# Varying a minibinder against an RNA ligase domain-containing protein

The surface that this minibinder covered on its target, an RNA ligase domain-containing protein, spanned helices, strands and several loops. It presented a mixture of charged, polar and nonpolar side chains.

Target sequence: MPRIQLAYPKIPGSKNYPSGRCIAFEKYDGTNLHWVWEFELGWYAFGTRRDRFDFDEKGIADFNAAHPGLEAAATVFQTTFASPLDKLFRENPAYNSPEITVFTEFFGANSFAGMHKPDEPKQLILFDVETNRGIVPPEQFVRDFSDLAIARVVYRGKLTGQFVEYVRTGKYGVAEGVVCKGGSNSADLWMVKIKTNAYMKKLQQAFQDDWENYWE

The binder had 64 residues and three helices.

Starting design: KYNISEEVREKMYKVWDDFVAANGDPLDFDSDDFSEFLQILYEELRKRFSKEQANTGVEFIQSL

In silico complex, binder last:
């Protein structure tokens, strides 16, 4: 039964984008991980877009067994995000929500297409927070979380064809691309991803044109 | 070479074909889509094959 709900929605491409102002964030090439907080329990669950584990010794061991290459993620979250976010959520009335989910990208210098070298240092970058009111809109996200390691802002302005072309041709110095986010509240939030031409060429060479030749 | 048996290779190709059929053109995929594919690939390989065989399959994809 196809009832598995992804922990984070799929972001549409740039062919169907709204007119409007946005903040464009660097899109990192790694693994989307979510972390779940509740007022009484604190941080109690985490996982990928497809699965979820208890945030305790057994759950972390189970996650590590299911996800070779991602073993460092729980420790990095605990040392970088867990305490400052817990404090922020308890102290700031804007985050008065029974449950809060935060979304991070886990990646290293040599990650490609969400794949990770097991022996290199990796980091987490926070890119979204979701409360009972929905995903925090981009202006609020930057305002409230900018003291943490959040996704880099590369552009503020209208989402135009010229901006799209600048991303595609590499003008912003990003490897994979960007995620443009607009809207002033969770109800009118929109997101669009834009990939660089260089990244698309690498994907085509790895997965569409050439990878079948390696099966021999 | 990654020493991947024909049996494992056939399963890997089927998992890829199924993923593309469900998710569309790979040129529209981002890193999150490929990360999801790798997760599904490992899960499917572990149903029939050893941890070492599944890791070798995933490692092959990571070398592309």
């Amino acid at each position: 039964m196809p009832r598995i709900q992804l922990a984070y929605p799929k972001i549409p491409g740039s062919k169907n984008y709204p007119s409007g102002r946005c903040i464009a964030f660097e899109k990192y090439d790694g693994t989307n991980l979510h972390w779940v907080w509740e007022f009484e329990l604190g941080w109690y669950a985490f996982g990928t877009r497809r699965d979820r584990f208890d945030f305790d010794e057994k759950g972390i061991a189970d996650f590590n067994a299911a996800h070779p290459g991602l073993e460092a993620a729980a420790t990095v979250f605990q040392t970088t995000f867990a305490s400052p976010l817990d404090k922020l959520f308890r102290e700031n009335p804007a985050y008065n929500s029974p449950e809060i989910t935060v979304f991070t990208e886990f990646f290293g210098a040599n990650s490609f297409a969400g794949m990770h070298k097991p022996d290199e240092p990796k980091q987490l970058i926070l890119f979204d927070v979701e409360t009972n009111r929905g995903i925090v809109p981009p202006e609020q996200f930057v305002r409230d979380f900018s003291d943490l390691a959040i996704a880099r802002v590369v552009y503020r302005g209208k989402l135009t064809g010229q901006f799209v072309e600048y991303v595609r041709t590499g003008k912003y110095g990003v490897a994979e691309g960007v995620v443009c986010k607009g809207g002033s509240n969770s109800a009118d939030l929109w997101m669009v991803k834009i990939k660089t031409n260089a990244y698309m060429k690498k994907l085509q060479q790895a997965f569409q044109d050439d990878w079948e030749n390696y099966w021999e | 070479k990654y020493n991947i048996s024909e049996e494992v290779r056939e399963k890997m190709y089927k998992v890829w074909d199924d993923f593309v059929a469900a998710n569309g053109d790979p040129l529209d995929f981002d890193s999150d889509d490929f990360s999801e594919f790798l997760q599904i690939l490992y899960e499917e390989l572990r149903k029939r094959f050893s941890k070492e065989q599944a890791n070798t399959g995933v490692e092959f994809i990571q070398s592309l």

All structures and effects on binding described here were predicted by computer, not measured in a laboratory. Each mutant carried one mutation in the binder and was compared with the template, meaning the best design up to that point.

## Arginine in place of Glu59

Glu59 lay in helix 3, but its contacts were unknown because the starting design could not be placed reliably on the target. Arginine was predicted to strengthen binding, and this mutant became the template. The new side chain only grazed target Asn110, so direct contacts did not explain the gain.

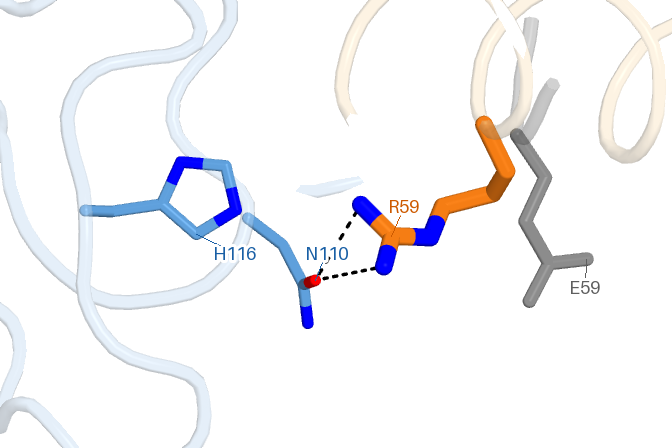
Arginine (orange) in place of Glu59 (gray), with target Asn110 and His116 (blue). Here and below, any dashes link polar atoms that lie close in one sampled model; the text goes by what most predictions agree on, which may be fewer bonds.

## Glutamate in place of Ile40

Ile40, in helix 2, rested against target Arg50. With glutamate, computed binding went down, and the template was kept. The mutant had no dependable placement on the target. An acid beside an arginine can look attractive, but isoleucine's nonpolar contact may have been worth more.

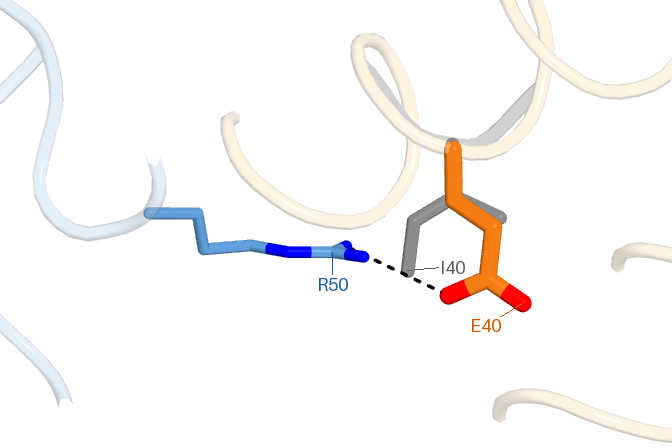
Glutamate in place of Ile40, with target Arg50.

## Arginine in place of Tyr42

Tyr42 of helix 2 lay against target Ala66 and Pro68. The arginine mutant scored below the template and was set aside. Arg42 retained only the proline contact, and although polar contacts appeared elsewhere, binder Phe60 and Ile61 left target Trp211. A ring probably suited this small nonpolar patch better than a flexible, charged chain.

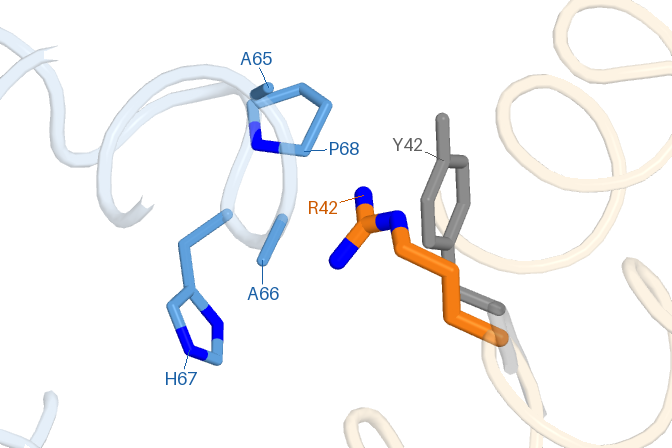
Arginine in place of Tyr42, with target Ala66, His67 and Pro68.

## Methionine in place of Tyr42

The same tyrosine, beside target Ala66 and Pro68, was next changed to methionine. Predicted binding was weaker, so tyrosine stayed. This mutant could not be positioned with confidence. Together with the arginine result, that suggested the ring's shape mattered and nonpolar character alone was insufficient.

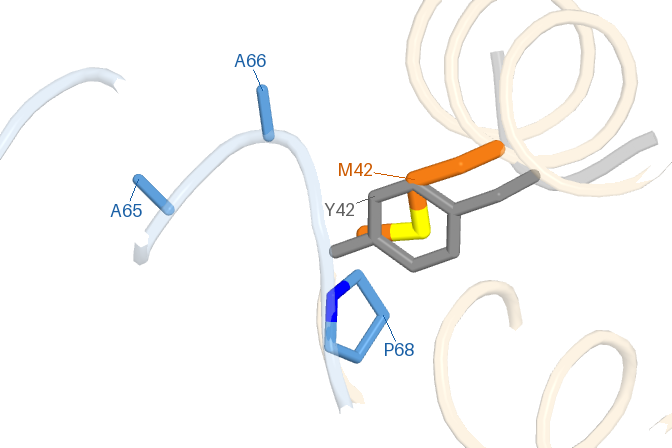
Methionine in place of Tyr42, with target Ala65, Ala66 and Pro68.

## Arginine in place of Trp16

In helix 1, Trp16 met the rings of target Phe207 and Trp211. The arginine mutant was predicted to bind far better and became the template.

Arg16 still lay against those rings, and it added hydrogen bonds to the backbone of target Ala206 and Asp209. Binder Met12 and Tyr13 also gained contacts with target Trp211, though binder Asp28 and Gln39 lost some of theirs. Arginine likely fitted because its long stem could cover aromatic surface while its tip donated hydrogen bonds to backbone oxygens.

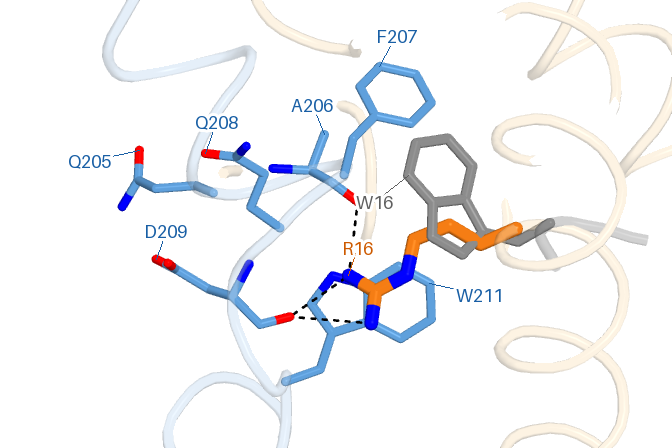
Arginine in place of Trp16, with target Ala206, Phe207, Asp209 and Trp211.

## Valine in place of Phe34

Phe34, early in helix 2, touched target Ala113, Ala206 and Phe207. Computed binding went up sharply with valine, and the mutation was carried forward.

Val34 nestled among target Phe112, Ala113 and Phe207. Farther along the helix, binder Gln39 and Ile40 came against target Arg50, and Gln39 formed a hydrogen bond to target Asp51. The smaller nonpolar side chain may have let the whole helix settle more closely.

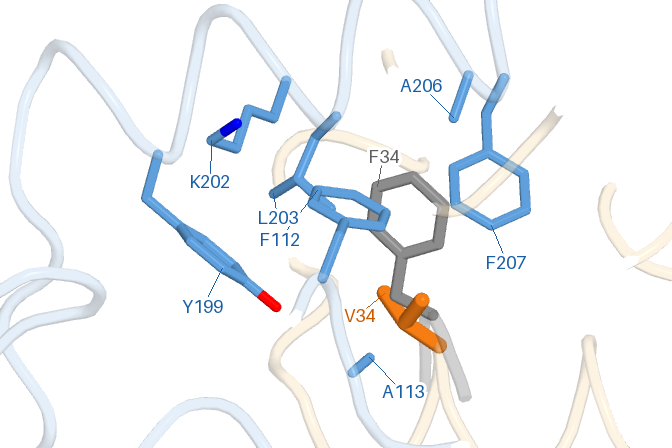
Valine in place of Phe34, with target Phe112, Ala113, Ala206 and Phe207.

## Leucine in place of Gln39

Gln39 in helix 2 made hydrogen bonds to target Thr48 and Asp51 while leaning on Arg50 and His67. Leucine was predicted to weaken binding and was not adopted. It merely brushed target His67, and binder Ile40 and Tyr42 lost contacts too. Leucine has a similar size but no amide, so the missing hydrogen bonds were the likely cause.

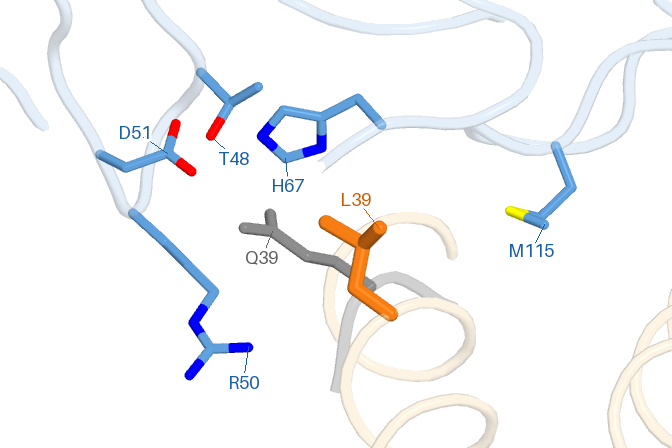
Leucine in place of Gln39, with target Thr48, Arg50, Asp51 and His67.

## Lysine in place of Val34

Val34 occupied the space bounded by target Phe112, Ala113 and Phe207. The lysine mutant scored far below the template, which kept its valine. Lys34 reached Ala113 and Phe207 but no longer Phe112. Burying a charge there was probably costly, and the comparison with phenylalanine suggested that the site preferred something both compact and nonpolar.

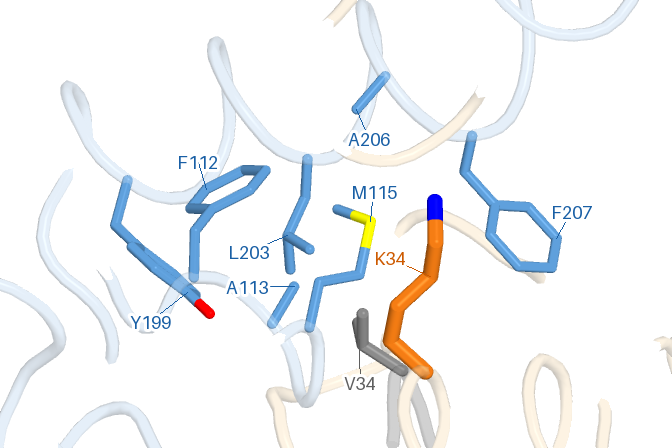
Lysine in place of Val34, with target Phe112, Ala113 and Phe207.

## Glutamine in place of Asp30

Asp30, in the loop before helix 2, formed salt bridges with target Lys27 and Lys193, though it also lay near the negatively charged target Glu176. Predicted binding was much weaker with glutamine, and aspartate remained. Gln30 still touched the lysines but offered them no charge, while binder Ser31 lost its hydrogen bond to the backbone of target Tyr28. Aspartate's attraction to the lysines apparently outweighed any repulsion from the glutamate.

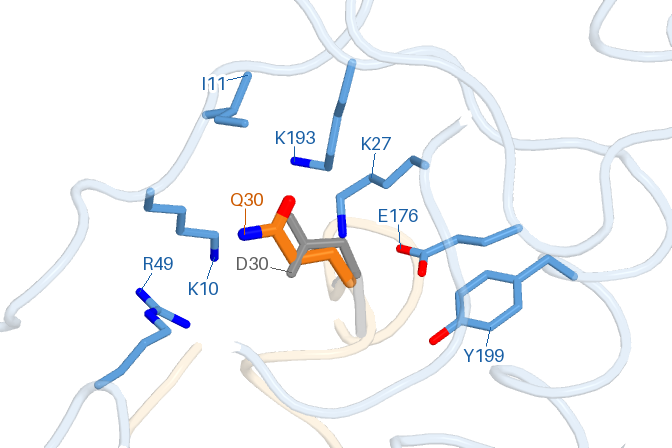
Glutamine in place of Asp30, with target Lys27, Glu176 and Lys193.

## Tryptophan in place of Phe19

Phe19 of helix 1 made only glancing contact with target Phe207. Tryptophan left computed binding about the same, so the template stood. The larger ring lay more fully against Phe207, but perhaps added little because other binder residues already surrounded that side chain.

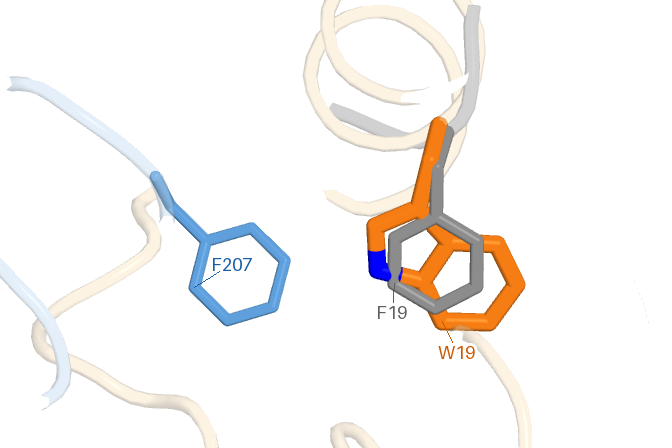
Tryptophan in place of Phe19, with target Phe207.

## Isoleucine in place of Ser35

Ser35 in helix 2 sat against target Ala113. The isoleucine mutant was predicted to bind worse and was dropped. Ile35 additionally reached target Thr31 and Gly114, and binder Asp32 gained a salt bridge to target Arg49. However, binder Ser31, Asp32 and Gln39 lost contacts with target Tyr28, Asn32 and Arg50, respectively. The extra bulk may have displaced these neighbours.

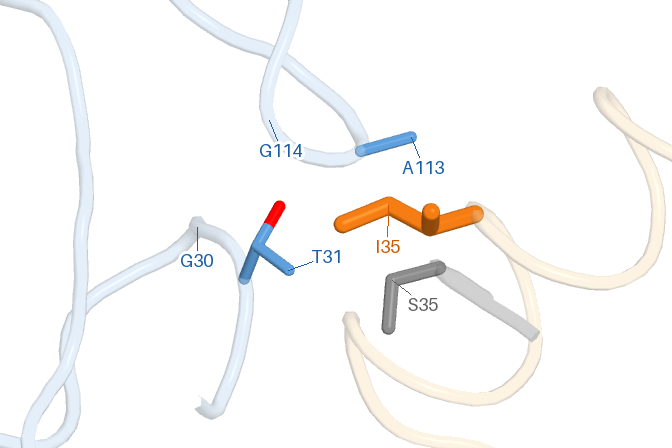
Isoleucine in place of Ser35, with target Thr31, Ala113 and Gly114.

## Leucine in place of Glu43

Glu43 of helix 2 formed a salt bridge with target Arg50. The leucine mutant scored about level with the template and did not replace it. Leu43 lay against target Pro68, while binder Asp30 traded its salt bridge with target Lys27 for one with Arg49. The gains and losses seemed to cancel.

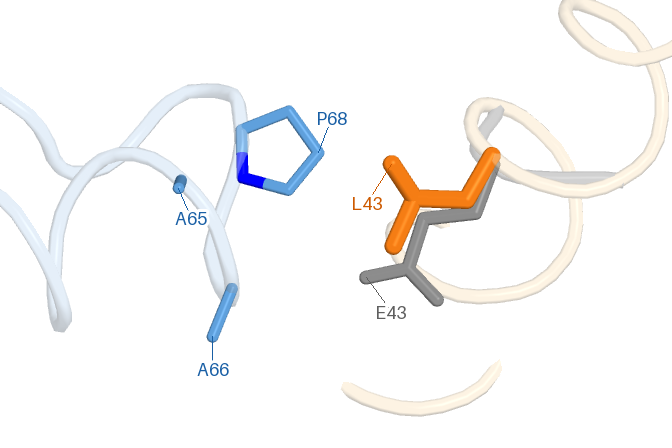
Leucine in place of Glu43, with the old binder laid onto the new pose beside target Ala65, Ala66 and Pro68.

## Arginine in place of Tyr13

Tyr13 in helix 1 touched target Trp211 and Trp215 and made hydrogen bonds to Asp210 and the Trp211 backbone. Predicted binding hardly changed with arginine, and tyrosine was retained. Arg13 stayed against Trp211 and formed a salt bridge with target Glu212, which may have compensated for the lost hydrogen bonds.

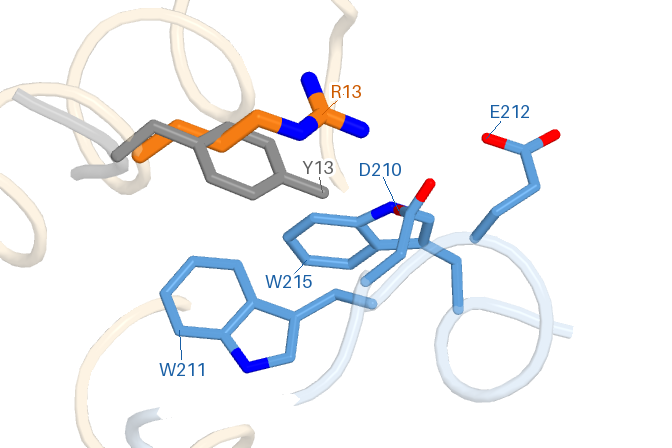
Arginine in place of Tyr13, with target Asp210, Trp211, Glu212 and Trp215.

## Asparagine in place of Arg9

Arg9, also in helix 1, lay along target Trp215. Computed binding held roughly steady with asparagine, leaving the template as it was. Asn9 kept that contact and made a hydrogen bond to target Glu212, but binder Met12 and Tyr13 drew away from Trp215. The positive charge at this position appeared dispensable.

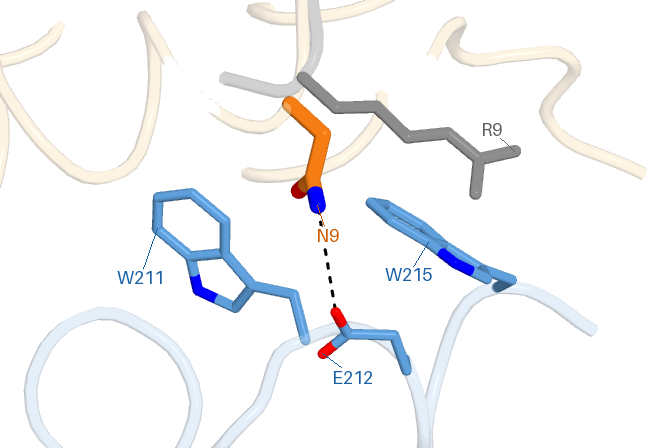
Asparagine in place of Arg9, with target Trp211, Glu212 and Trp215.

## Tryptophan in place of Tyr13

Tyr13, with its contacts to target Asp210, Trp211 and Trp215, was changed to a larger aromatic residue. The mutant scored much like the template and was not taken forward. Trp13 rested on Asp210 and Trp211 without tyrosine's hydrogen bonds. Every residue tried here touched Trp211, which may explain the tolerance.

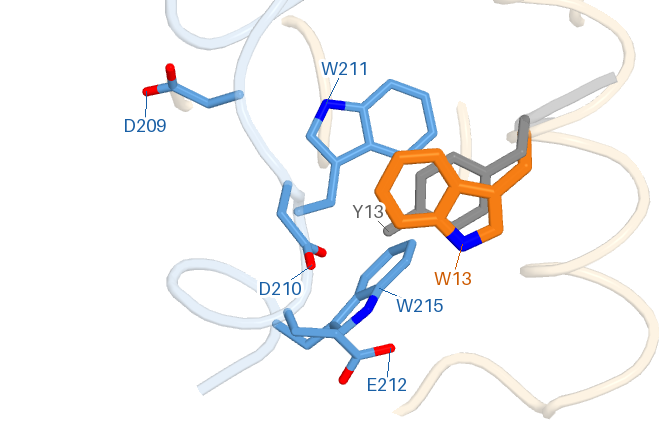
Tryptophan in place of Tyr13, with target Asp210, Trp211 and Trp215.

## Valine in place of Asp30

The loop residue Asp30 paired its charge with target Lys27 and Lys193. Valine was predicted to weaken binding greatly, so the template was unchanged. Val30 touched the lysines without forming salt bridges, and binder Ser31 and Gln39 lost hydrogen bonds. Since polar and nonpolar replacements both fared poorly, loss of the negative charge was the likeliest shared cause.

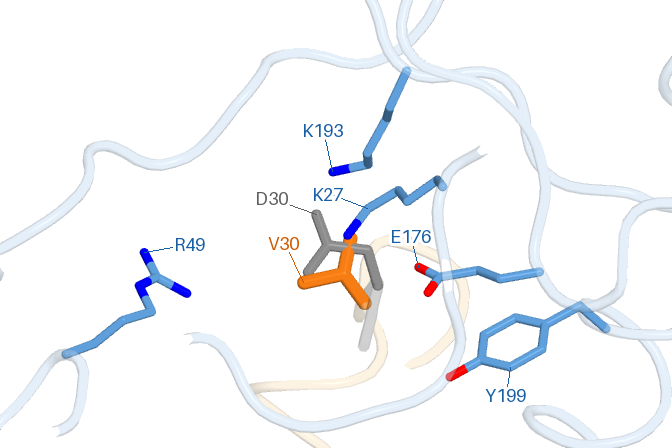
Valine in place of Asp30, with target Lys27, Arg49 and Lys193.

## Tyrosine in place of Leu27

Leu27, in the same loop, touched target Gln204 and Gln208, and its backbone made a hydrogen bond to target Lys195. The tyrosine mutant was predicted to bind about as well, and leucine stayed. Tyr27 shifted to target Met200 but preserved the backbone bond, which possibly mattered more than the side chain's identity.

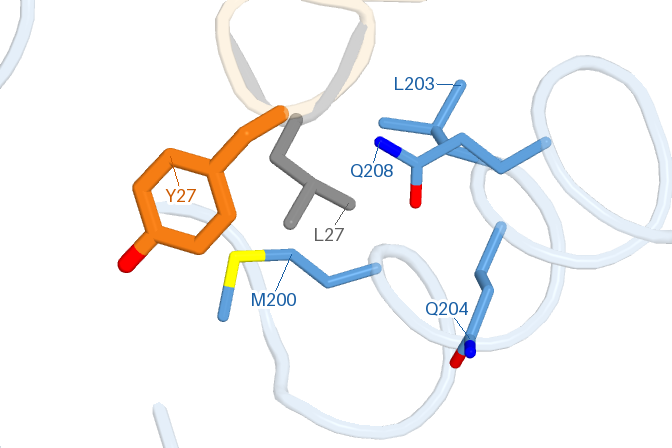
Tyrosine in place of Leu27, with target Met200, Gln204 and Gln208.

## Isoleucine in place of Arg9

Arg9, which leaned on target Trp215, was exchanged for a branched nonpolar residue. Computed binding was essentially unchanged, and the template kept arginine. Ile9 contacted Trp215, while binder Ile4, Met12 and Tyr13 no longer did. Isoleucine may simply have taken over surface that its neighbours had covered.

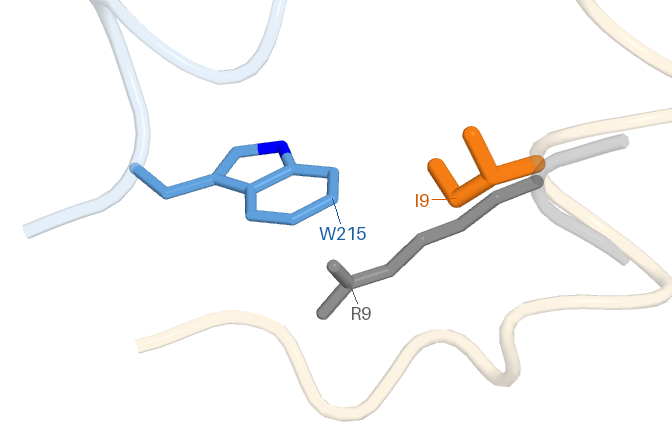
Isoleucine in place of Arg9, with target Trp215.

## The resulting design

The best design overall had arginine in place of Glu59, arginine in place of Trp16 and valine in place of Phe34. Its predicted binding was far stronger than that of the starting design, and its interface was modelled with confidence.

Final sequence: KYNISEEVREKMYKVRDDFVAANGDPLDFDSDDVSEFLQILYEELRKRFSKEQANTGVRFIQSL

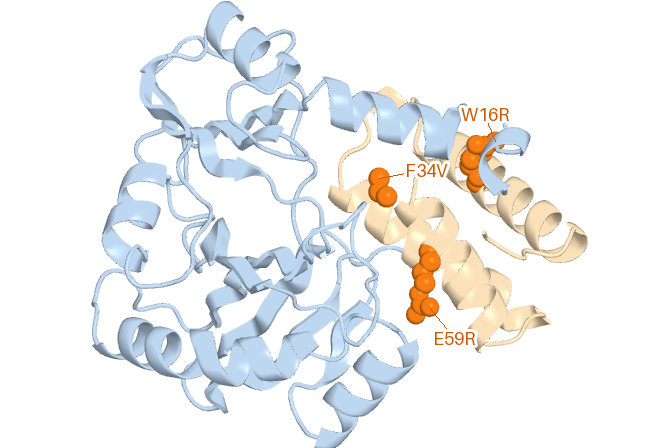
The whole final complex, with the target pale blue, the binder pale orange and the side chains that differ from the start as orange spheres.

## What this target wanted from a binder

On the target's aromatic surface, the predictions favored a good fit over sheer bulk. Binder position 34 did best with compact, nonpolar valine among target Phe112, Ala113 and Phe207. Position 16 favored arginine, which could lie against target Phe207 and Trp211 while bonding to the nearby backbone.

Across the more polar surface, the predictions favored a negative charge at binder position 30, facing target Lys27 and Lys193, and a hydrogen-bonding amide at 39, facing target Thr48 and Asp51. They also preferred small serine at 35, nonpolar isoleucine at 40 and aromatic tyrosine at 42. Arginine scored above glutamate at 59 for no evident structural reason. Positions 9, 13, 19, 27 and 43 tolerated the replacements tried without clear benefit.

By these predictions, the things to avoid were a neutral residue at 30, a large ring or positive charge at 34, added bulk at 35, a nonpolar residue at 39, an acid at 40 and a flexible chain at 42.